Predicted effects of single edits on an antibody against an EfeO-type cupredoxin-like protein

The target is an EfeO-type cupredoxin-like domain-containing protein from unclassified Methylocystis.
Target sequence: MIFGTKLSLRAYVLAALAASTPLSAEDVAEVSIQNSAFEPADVNVKSGTRVLFHNKDQVPHSIVGETGGREIFRSPDQVGEEETYAVVLSNIGEVNYYCGVHPGMKGKISVSK
Starting design, an antibody Fv with each chain numbered sequentially: VH: QVQLVQSGAEVKKPGSSVKVSCKASGGDFSMYAISWVRQAPGQGLEWMGWILPFRDKTNYAQKFQGRVIITADESSNTAYMELNSLKSEDTAVYYCAKPSGVTINGSGVKIIYLFRIWGQGTMVTVSS VL: DIVLTQTPLSLPVSLGDQASISCRSSQSLLDSKGNTWLHWYLQKPGQSPKLLIYKVSRRYSGVPDRFSGSGSGTDFTLKISRVEAEDLGVYFCSQDTGNNRATFGAGTKLELK

Here is the predicted structure of the unmutated complex.
Amino acid sequence: MIFGTKLSLRAYVLAALAASTPLSAEDVAEVSIQNSAFEPADVNVKSGTRVLFHNKDQVPHSIVGETGGREIFRSPDQVGEEETYAVVLSNIGEVNYYCGVHPGMKGKISVSK
Amino acid sequence: QVQLVQSGAEVKKPGSSVKVSCKASGGDFSMYAISWVRQAPGQGLEWMGWILPFRDKTNYAQKFQGRVIITADESSNTAYMELNSLKSEDTAVYYCAKPSGVTINGSGVKIIYLFRIWGQGTMVTVSS
Amino acid sequence: DIVLTQTPLSLPVSLGDQASISCRSSQSLLDSKGNTWLHWYLQKPGQSPKLLIYKVSRRYSGVPDRFSGSGSGTDFTLKISRVEAEDLGVYFCSQDTGNNRATFGAGTKLELK
């Protein structure tokens, strides 16, 4: 008798109900850059979501995303104050990202179905 | 590196229409709120409106409401500005420009109007 | 729409002079978070405008420190401490107060006597 199957079906139905939220709420995820940090640093998105970075620091930053050491995306070298950079992430998995000149500035994007 | 390249100069008669194109290269065109700004000879800059392709959302300056139509074609990364019922005072250089960014909070869109990237301009002359 | 009024409309100078340009807005440009969205552009003959100063006083990348901006609320000033030949052209203020509409001042032509 498989109890895990019933729980999985209920969890799947809840995920399907979450997918019925307004499209605008599901199609963009914002990350602020402030005080030399990404906020939130760890982001969970569905495949196809735009991740939108907004630099609120006066100093410029960059955003470089990697999976297993392979570059997935790279912003311009200088994303200045009040500039935004967007990337669409379609591949399921994790992307580790960081500022190209500030090695302590980092975060993670988890991409799911 | 984002660049904006505009269509060539046009000469038009009063009462006709003009449609100026602005082709973007580089970056995520859907997130560009391409804005249109014109400048009559010897005059200042006049903001006309913008389009955000991501949500097919437009905003027009009150002066141009009803005469201007701004559209975008994501398949060609091109924005268009059409100005109808042309008059001699519509003689101007028409620029497209990209704001520094867009923020999105739920259904809300905010444009950050720091125009760092401009097209080269398109001269439109309206004369008989 | 917010109206920006620049004075003077023409400013004849000699090289090495100090120059001062005023921009007044019909409404306060201060937002609820304490930011003031007043910007300055320089347009040299035959060129597209270029961003010079943003958020009242912040110099855009590559702009020399002889340019300074100041002001608050409705009254703003751009100063050039020592005018050089490359500074000649038309200066525009602009506003971005979050109503998704931008406006420009009429411009101030900085020209040689």
Every structure and every outcome below is computed by a model, and none is an experimental measurement.

1. Assess whether heavy G106P, an edit in CDR-H3, damages binding to the target.
Result: It doesn't; predicted binding is stable, and the starting design stays the baseline. G106 has no steady contact with the target, and neither does the proline that replaces it. The one change is elsewhere: heavy M31 now also rests against the target's A86. Proline is more rigid than glycine, but at a position away from the interface that seems to matter little.

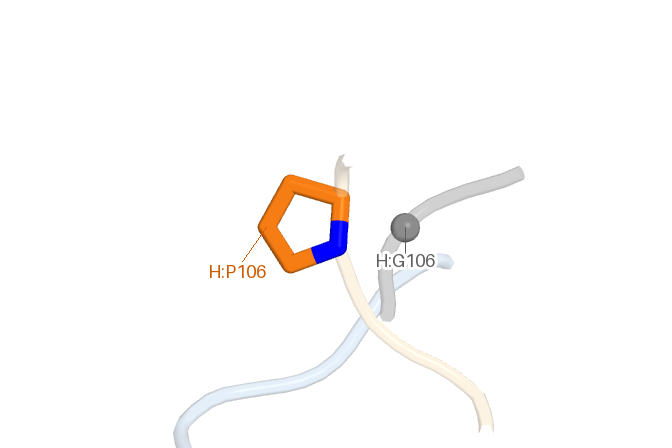
Close-up of heavy G106P, with the old side chain in gray and the new one in orange; target residues are blue in these views, but none is close enough to be drawn here. In every panel, a dashed line is a polar contact in that particular model; the text counts only contacts that most of the models share.

2. If we introduced heavy S100N, also in CDR-H3, should we expect the binder to improve?
Result: No, expect a decline; the baseline is unchanged. In the baseline, the S100 side chain hydrogen-bonds to the backbone of the target's E82 and sits against E83, while its backbone pairs with the backbone of T84. Asparagine still touches E83, but its side chain bonds to the backbone of E81 instead, and the pairing with T84 is gone. A likely reason is that the larger side chain disturbs this close backbone contact.

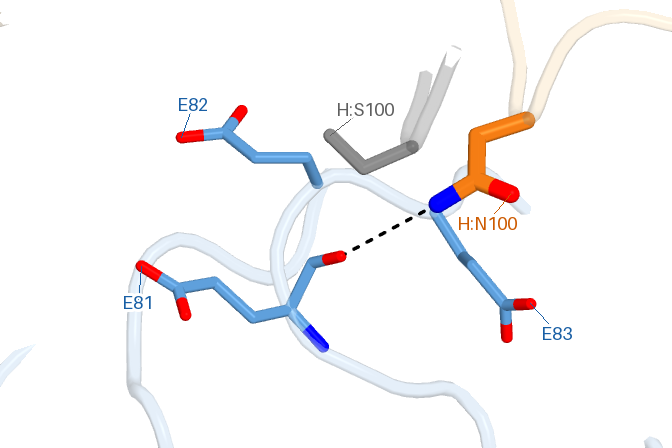
Close-up of heavy S100N with the target's E81, E82 and E83.

3. Is the heavy D28T variant, edited in CDR-H1, worth synthesizing if my goal is tighter predicted binding?
Result: No, it is predicted to bind much worse, so the baseline stays. D28 forms a salt bridge with the target's R50, and threonine makes no steady contact at all. Heavy M31 gains contact with A86, but heavy T103 loses its packing on H54 and heavy I104 loses its backbone hydrogen bond to E30. Threonine is uncharged, so it cannot replace the attraction to a positive arginine, which probably accounts for much of the drop.

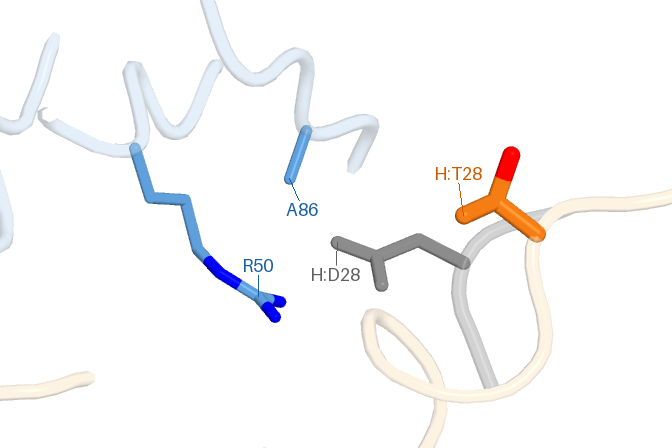
Close-up of heavy D28T with the target's R50 and A86.

4. Does heavy S107D, in CDR-H3, weaken the interaction between the binder and the target?
Result: No, the interaction is predicted to be essentially unaffected, and the baseline does not change. S107 has no steady contact with the target, and the aspartate only grazes S24. A new negative charge with so little to act on would be expected to have little effect.

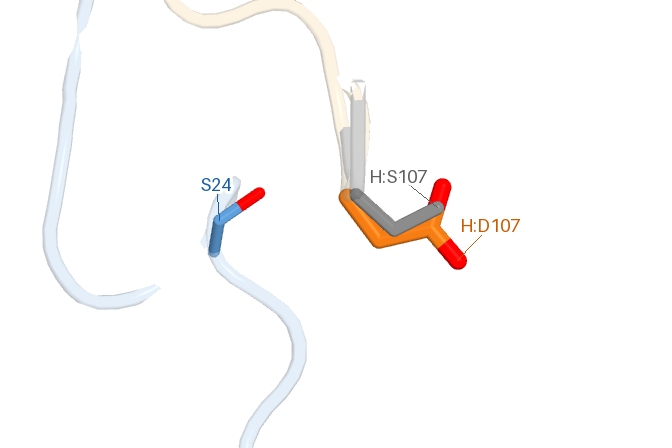
Close-up of heavy S107D with the target's S24.

5. Assess whether heavy L114I, in CDR-H3, damages binding to the target.
Result: It doesn't; predicted binding improves, and this design becomes the new baseline. L114 makes only slight contact with the target's E81 and E82, whereas isoleucine packs properly against E82. Light K55, already in a salt bridge with E81 and E82, now packs on E82 too. Leucine and isoleucine are equally nonpolar and differ only in shape, so a closer fit against E82 may be the reason.

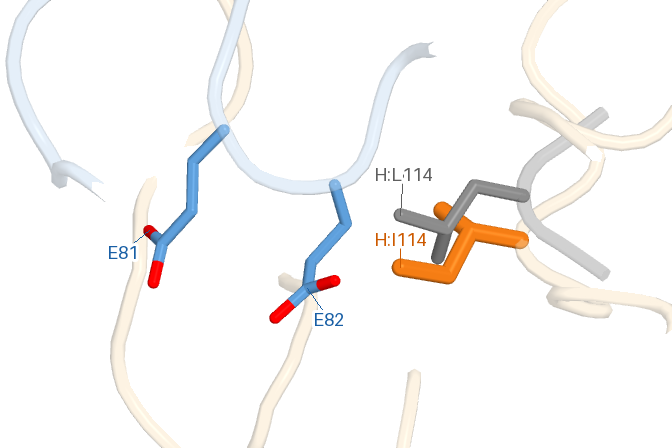
Close-up of heavy L114I with the target's E81 and E82.

6. With L114I now in the baseline, if we introduced heavy S100A, should we expect the binder to improve?
Result: No, expect no meaningful change; the baseline stands. Alanine cannot make the side-chain hydrogen bond to the backbone of the target's E82, so that contact disappears. It does keep the packing on E83 and the backbone pairing with T84. The serine's hydrogen bond therefore seems dispensable in the model, as long as a small side chain keeps the other two contacts.

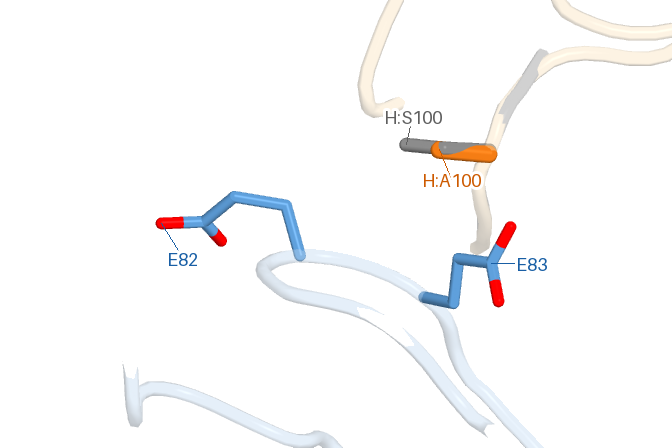
Close-up of heavy S100A with the target's E82 and E83.

7. Is the heavy Y113F variant, edited in CDR-H3, worth synthesizing if my goal is tighter predicted binding?
Result: Yes, it is likely worth it; binding is predicted to improve, and the baseline now carries both L114I and Y113F. The edit removes a hydroxyl group and keeps the aromatic ring. Neither the tyrosine nor the phenylalanine has a steady contact with the target, so the contacts do not explain the gain.

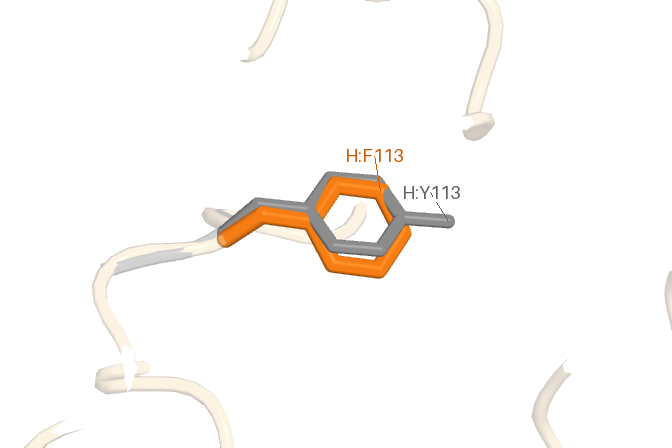
Close-up of heavy Y113F, with no target residue close enough to be drawn.

8. Does heavy V102I, in CDR-H3, weaken the interaction between the binder and the target?
Result: No, the interaction is predicted to stay essentially as it was, and so does the baseline. V102 contributes a hydrogen bond from its backbone to the target's T84, and isoleucine makes the same bond. The two side chains are alike in character, and the contact that counts here does not depend on them.

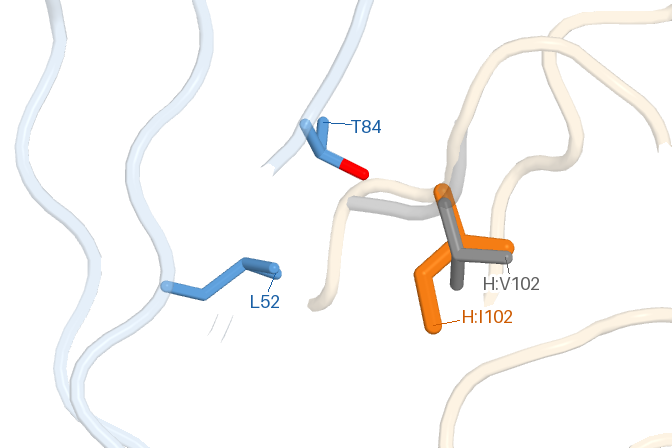
Close-up of heavy V102I with the target's L52 and T84.

9. Assess whether heavy S100D, in CDR-H3, damages binding to the target.
Result: It does; predicted binding suffers badly, and the baseline is kept. The model does not settle on a dependable placement for this variant, so its contacts cannot be read. The serine it replaces lies among the target's E81, E82 and E83. Adding a negative charge beside three others should cause repulsion, which is a plausible reason for the large drop.

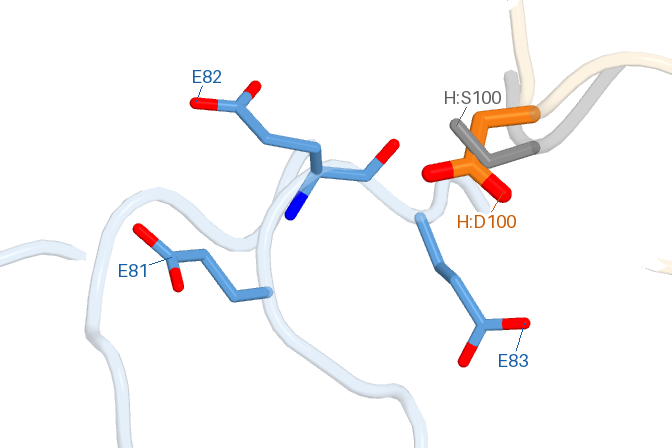
Close-up of heavy S100D, the variant laid onto the earlier design's pose, with the target's E81, E82 and E83.

10. If we introduced heavy M31Q, in CDR-H1, should we expect the binder to improve?
Result: No, expect a decline, with the baseline left in place. M31 packs on the target's R50 and L52. Glutamine shifts to Y85 and A86, where it also hydrogen-bonds to the backbone of A86. Around it, heavy D28 loses its salt bridge with R50, and heavy F54 loses its packing on D27 and V28. A polar side chain is a poorer match for nonpolar L52, and the new contacts do not appear to make up for those lost.

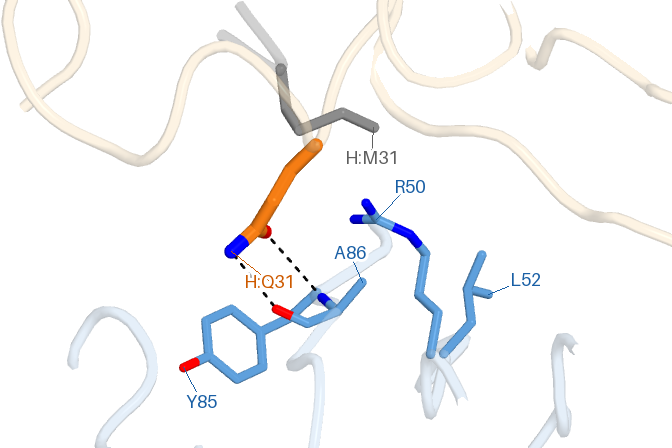
Close-up of heavy M31Q with the target's R50, L52, Y85 and A86.

11. Is the light Y54F variant, edited in CDR-L2, worth synthesizing if my goal is tighter predicted binding?
Result: Probably not; predicted binding looks unchanged, and the baseline remains. Y54 both hydrogen-bonds to the target's E81 and packs on it. Phenylalanine lacks the hydroxyl and keeps only the packing, while light R58 gains a hydrogen bond to Q58. The aromatic ring seems to be enough at this position.

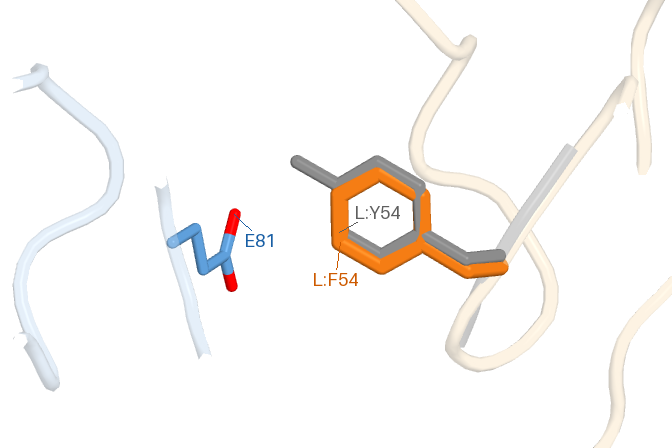
Close-up of light Y54F with the target's E81.

12. Does heavy S30Q, in CDR-H1, weaken the interaction between the binder and the target?
Result: No, the interaction is essentially unaffected in the prediction, and the baseline holds. Serine only brushes the target's R50, and the longer glutamine does no more. Both side chains are polar and uncharged, so neither offers the arginine a strong partner.

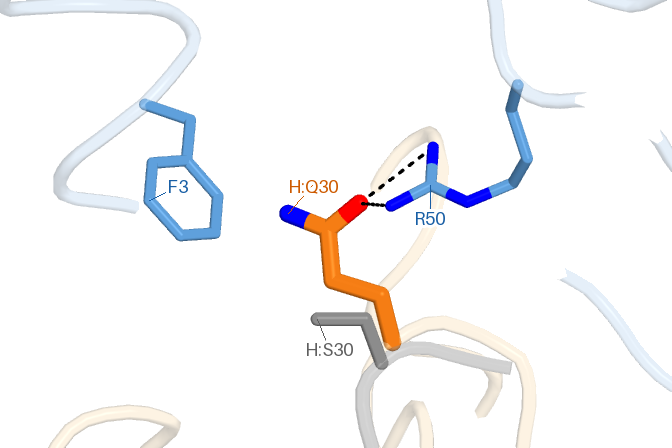
Close-up of heavy S30Q, the old binder laid onto the new pose, with the target's F3 and R50.

13. Assess whether heavy S100G, in CDR-H3, damages binding to the target.
Result: It does; predicted binding suffers, and the baseline stays. Glycine keeps the backbone pairing with the target's T84 but loses both the hydrogen bond to the backbone of E82 and the packing on E83. Alanine at this position also lacks that hydrogen bond and holds level, so the missing contact with E83 is the likelier cause.

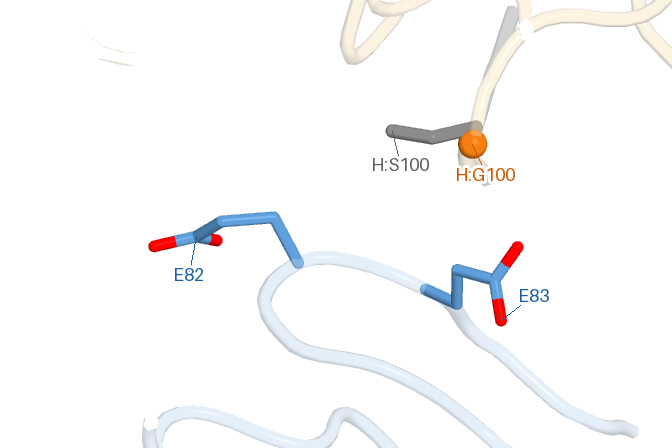
Close-up of heavy S100G with the target's E82 and E83.

14. If we introduced heavy F54M, in CDR-H2, should we expect the binder to improve?
Result: No, expect no meaningful change, and no new baseline. F54 packs on the target's D27, V28 and R50, and methionine packs on all three as well. Heavy I104 loses its backbone hydrogen bond to E30, without a visible predicted cost. Another large nonpolar side chain appears to serve equally well here.

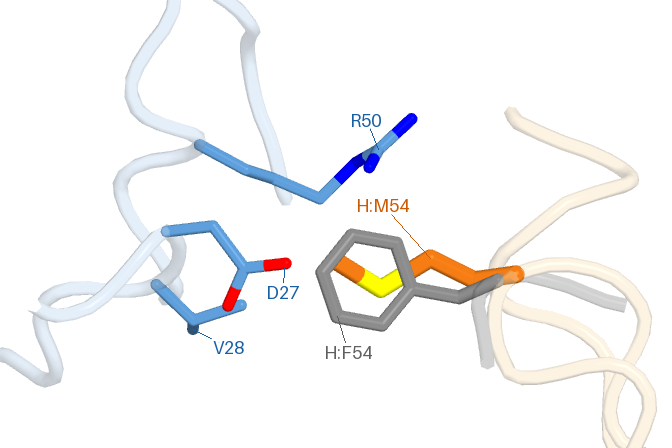
Close-up of heavy F54M with the target's D27, V28 and R50.

15. Is the heavy G101Q variant, edited in CDR-H3, worth synthesizing if my goal is tighter predicted binding?
Result: No, it is predicted to bind far worse, and the baseline is retained. G101 lies close to the target, just touching E82 and T84. With glutamine there, the model gives no placement reliable enough to read contacts from. Glycine has no side chain, so a long one may simply not fit in this tight spot.

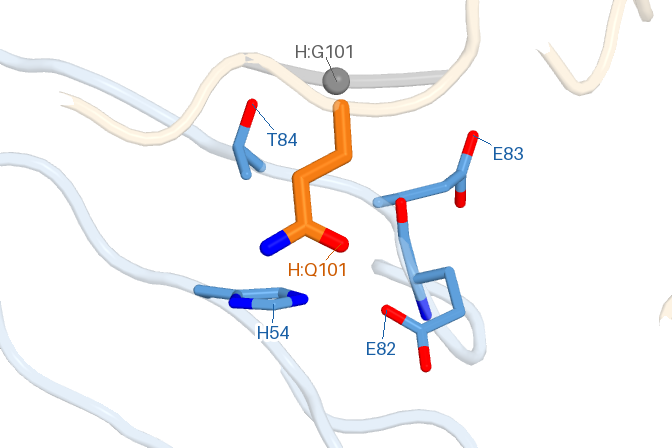
Close-up of heavy G101Q, the variant laid onto the earlier design's pose, with the target's H54, E82, E83 and T84.

16. Does heavy S100L, in CDR-H3, weaken the interaction between the binder and the target?
Result: Yes, it is predicted to weaken the interaction, so the baseline is not replaced. Leucine packs on the target's E82 and E83 but loses the hydrogen bond to the backbone of E82 and the backbone pairing with T84. Heavy R116 also loses its hydrogen bond to the backbone of E81 and its packing on E83. The leucine is probably too bulky for this position.

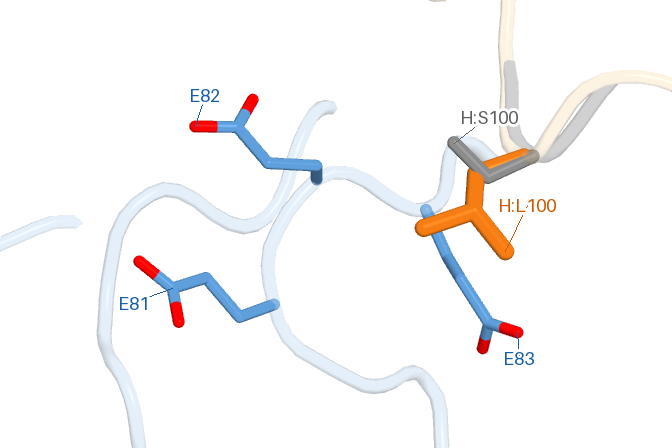
Close-up of heavy S100L with the target's E81, E82 and E83.

17. Assess whether heavy F54V, in CDR-H2, damages binding to the target.
Result: It doesn't; predicted binding is stable, and the baseline is unchanged. Valine only skims the target's R50, so the packing on D27 and V28 is gone, as is the backbone hydrogen bond from heavy I104 to E30. The contacts alone would suggest a loss, and they do not explain why none is predicted.

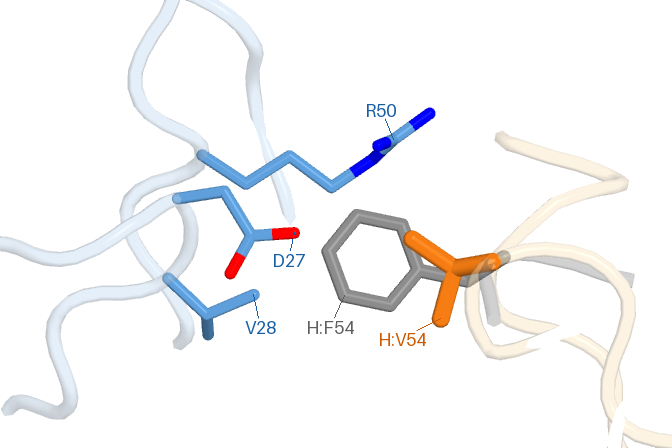
Close-up of heavy F54V with the target's D27, V28 and R50.

The overall best is the baseline carrying heavy L114I and heavy Y113F. It is predicted to bind better than the starting design, with moderate confidence in its interface.
Final design: VH: QVQLVQSGAEVKKPGSSVKVSCKASGGDFSMYAISWVRQAPGQGLEWMGWILPFRDKTNYAQKFQGRVIITADESSNTAYMELNSLKSEDTAVYYCAKPSGVTINGSGVKIIFIFRIWGQGTMVTVSS VL: DIVLTQTPLSLPVSLGDQASISCRSSQSLLDSKGNTWLHWYLQKPGQSPKLLIYKVSRRYSGVPDRFSGSGSGTDFTLKISRVEAEDLGVYFCSQDTGNNRATFGAGTKLELK

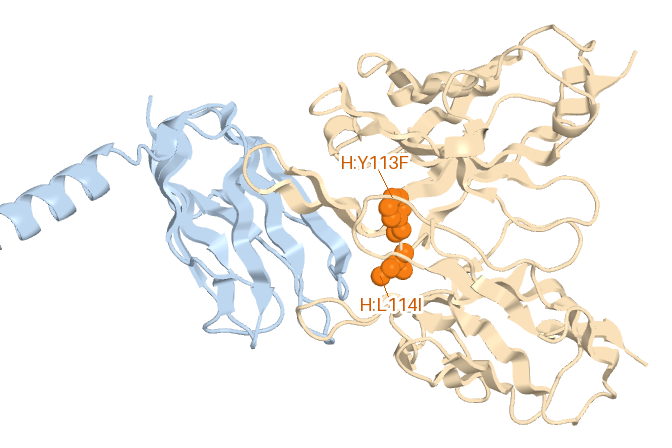
The whole final complex, with the target in pale blue, the binder in pale orange, and the side chains that differ from the start as orange spheres.

What this target wants from a binder

The predictions favor a binder that matches the target's charges. The target presents a run of glutamates, E81, E82 and E83, which the binder meets with positive side chains: light K55, light R58 and heavy R116. On the other side, heavy D28 faces the target's R50, and losing that negative charge is predicted to be very costly. Heavy R55 pairs with D27. None of these four positive residues is edited here, so their importance is inferred from contacts alone.

Heavy S100 needs a small side chain. Serine and alanine come out level, and both keep the packing on E83 and the backbone pairing with T84. Glycine, asparagine and leucine each lose one of those two and are predicted to be worse; aspartate, which adds a negative charge, does far worse. Next to it, heavy G101 is best left as glycine, judging by the one replacement tried.

Nonpolar side chains suit heavy M31, against R50 and L52, and heavy 114, where isoleucine is favored over leucine. Phenylalanine is favored over tyrosine at heavy 113, for reasons the contacts do not show. Other positions are forgiving: heavy F54 accepts methionine or valine, heavy V102 accepts isoleucine, and light Y54 does not need its hydroxyl. The edits tried at heavy S30, G106 and S107, which have little or no contact with the target, change nothing noticeable.

The things to avoid are negative charge or bulk beside the glutamates at heavy S100, a long side chain at heavy G101, a polar replacement for heavy M31, and the loss of the negative charge facing R50.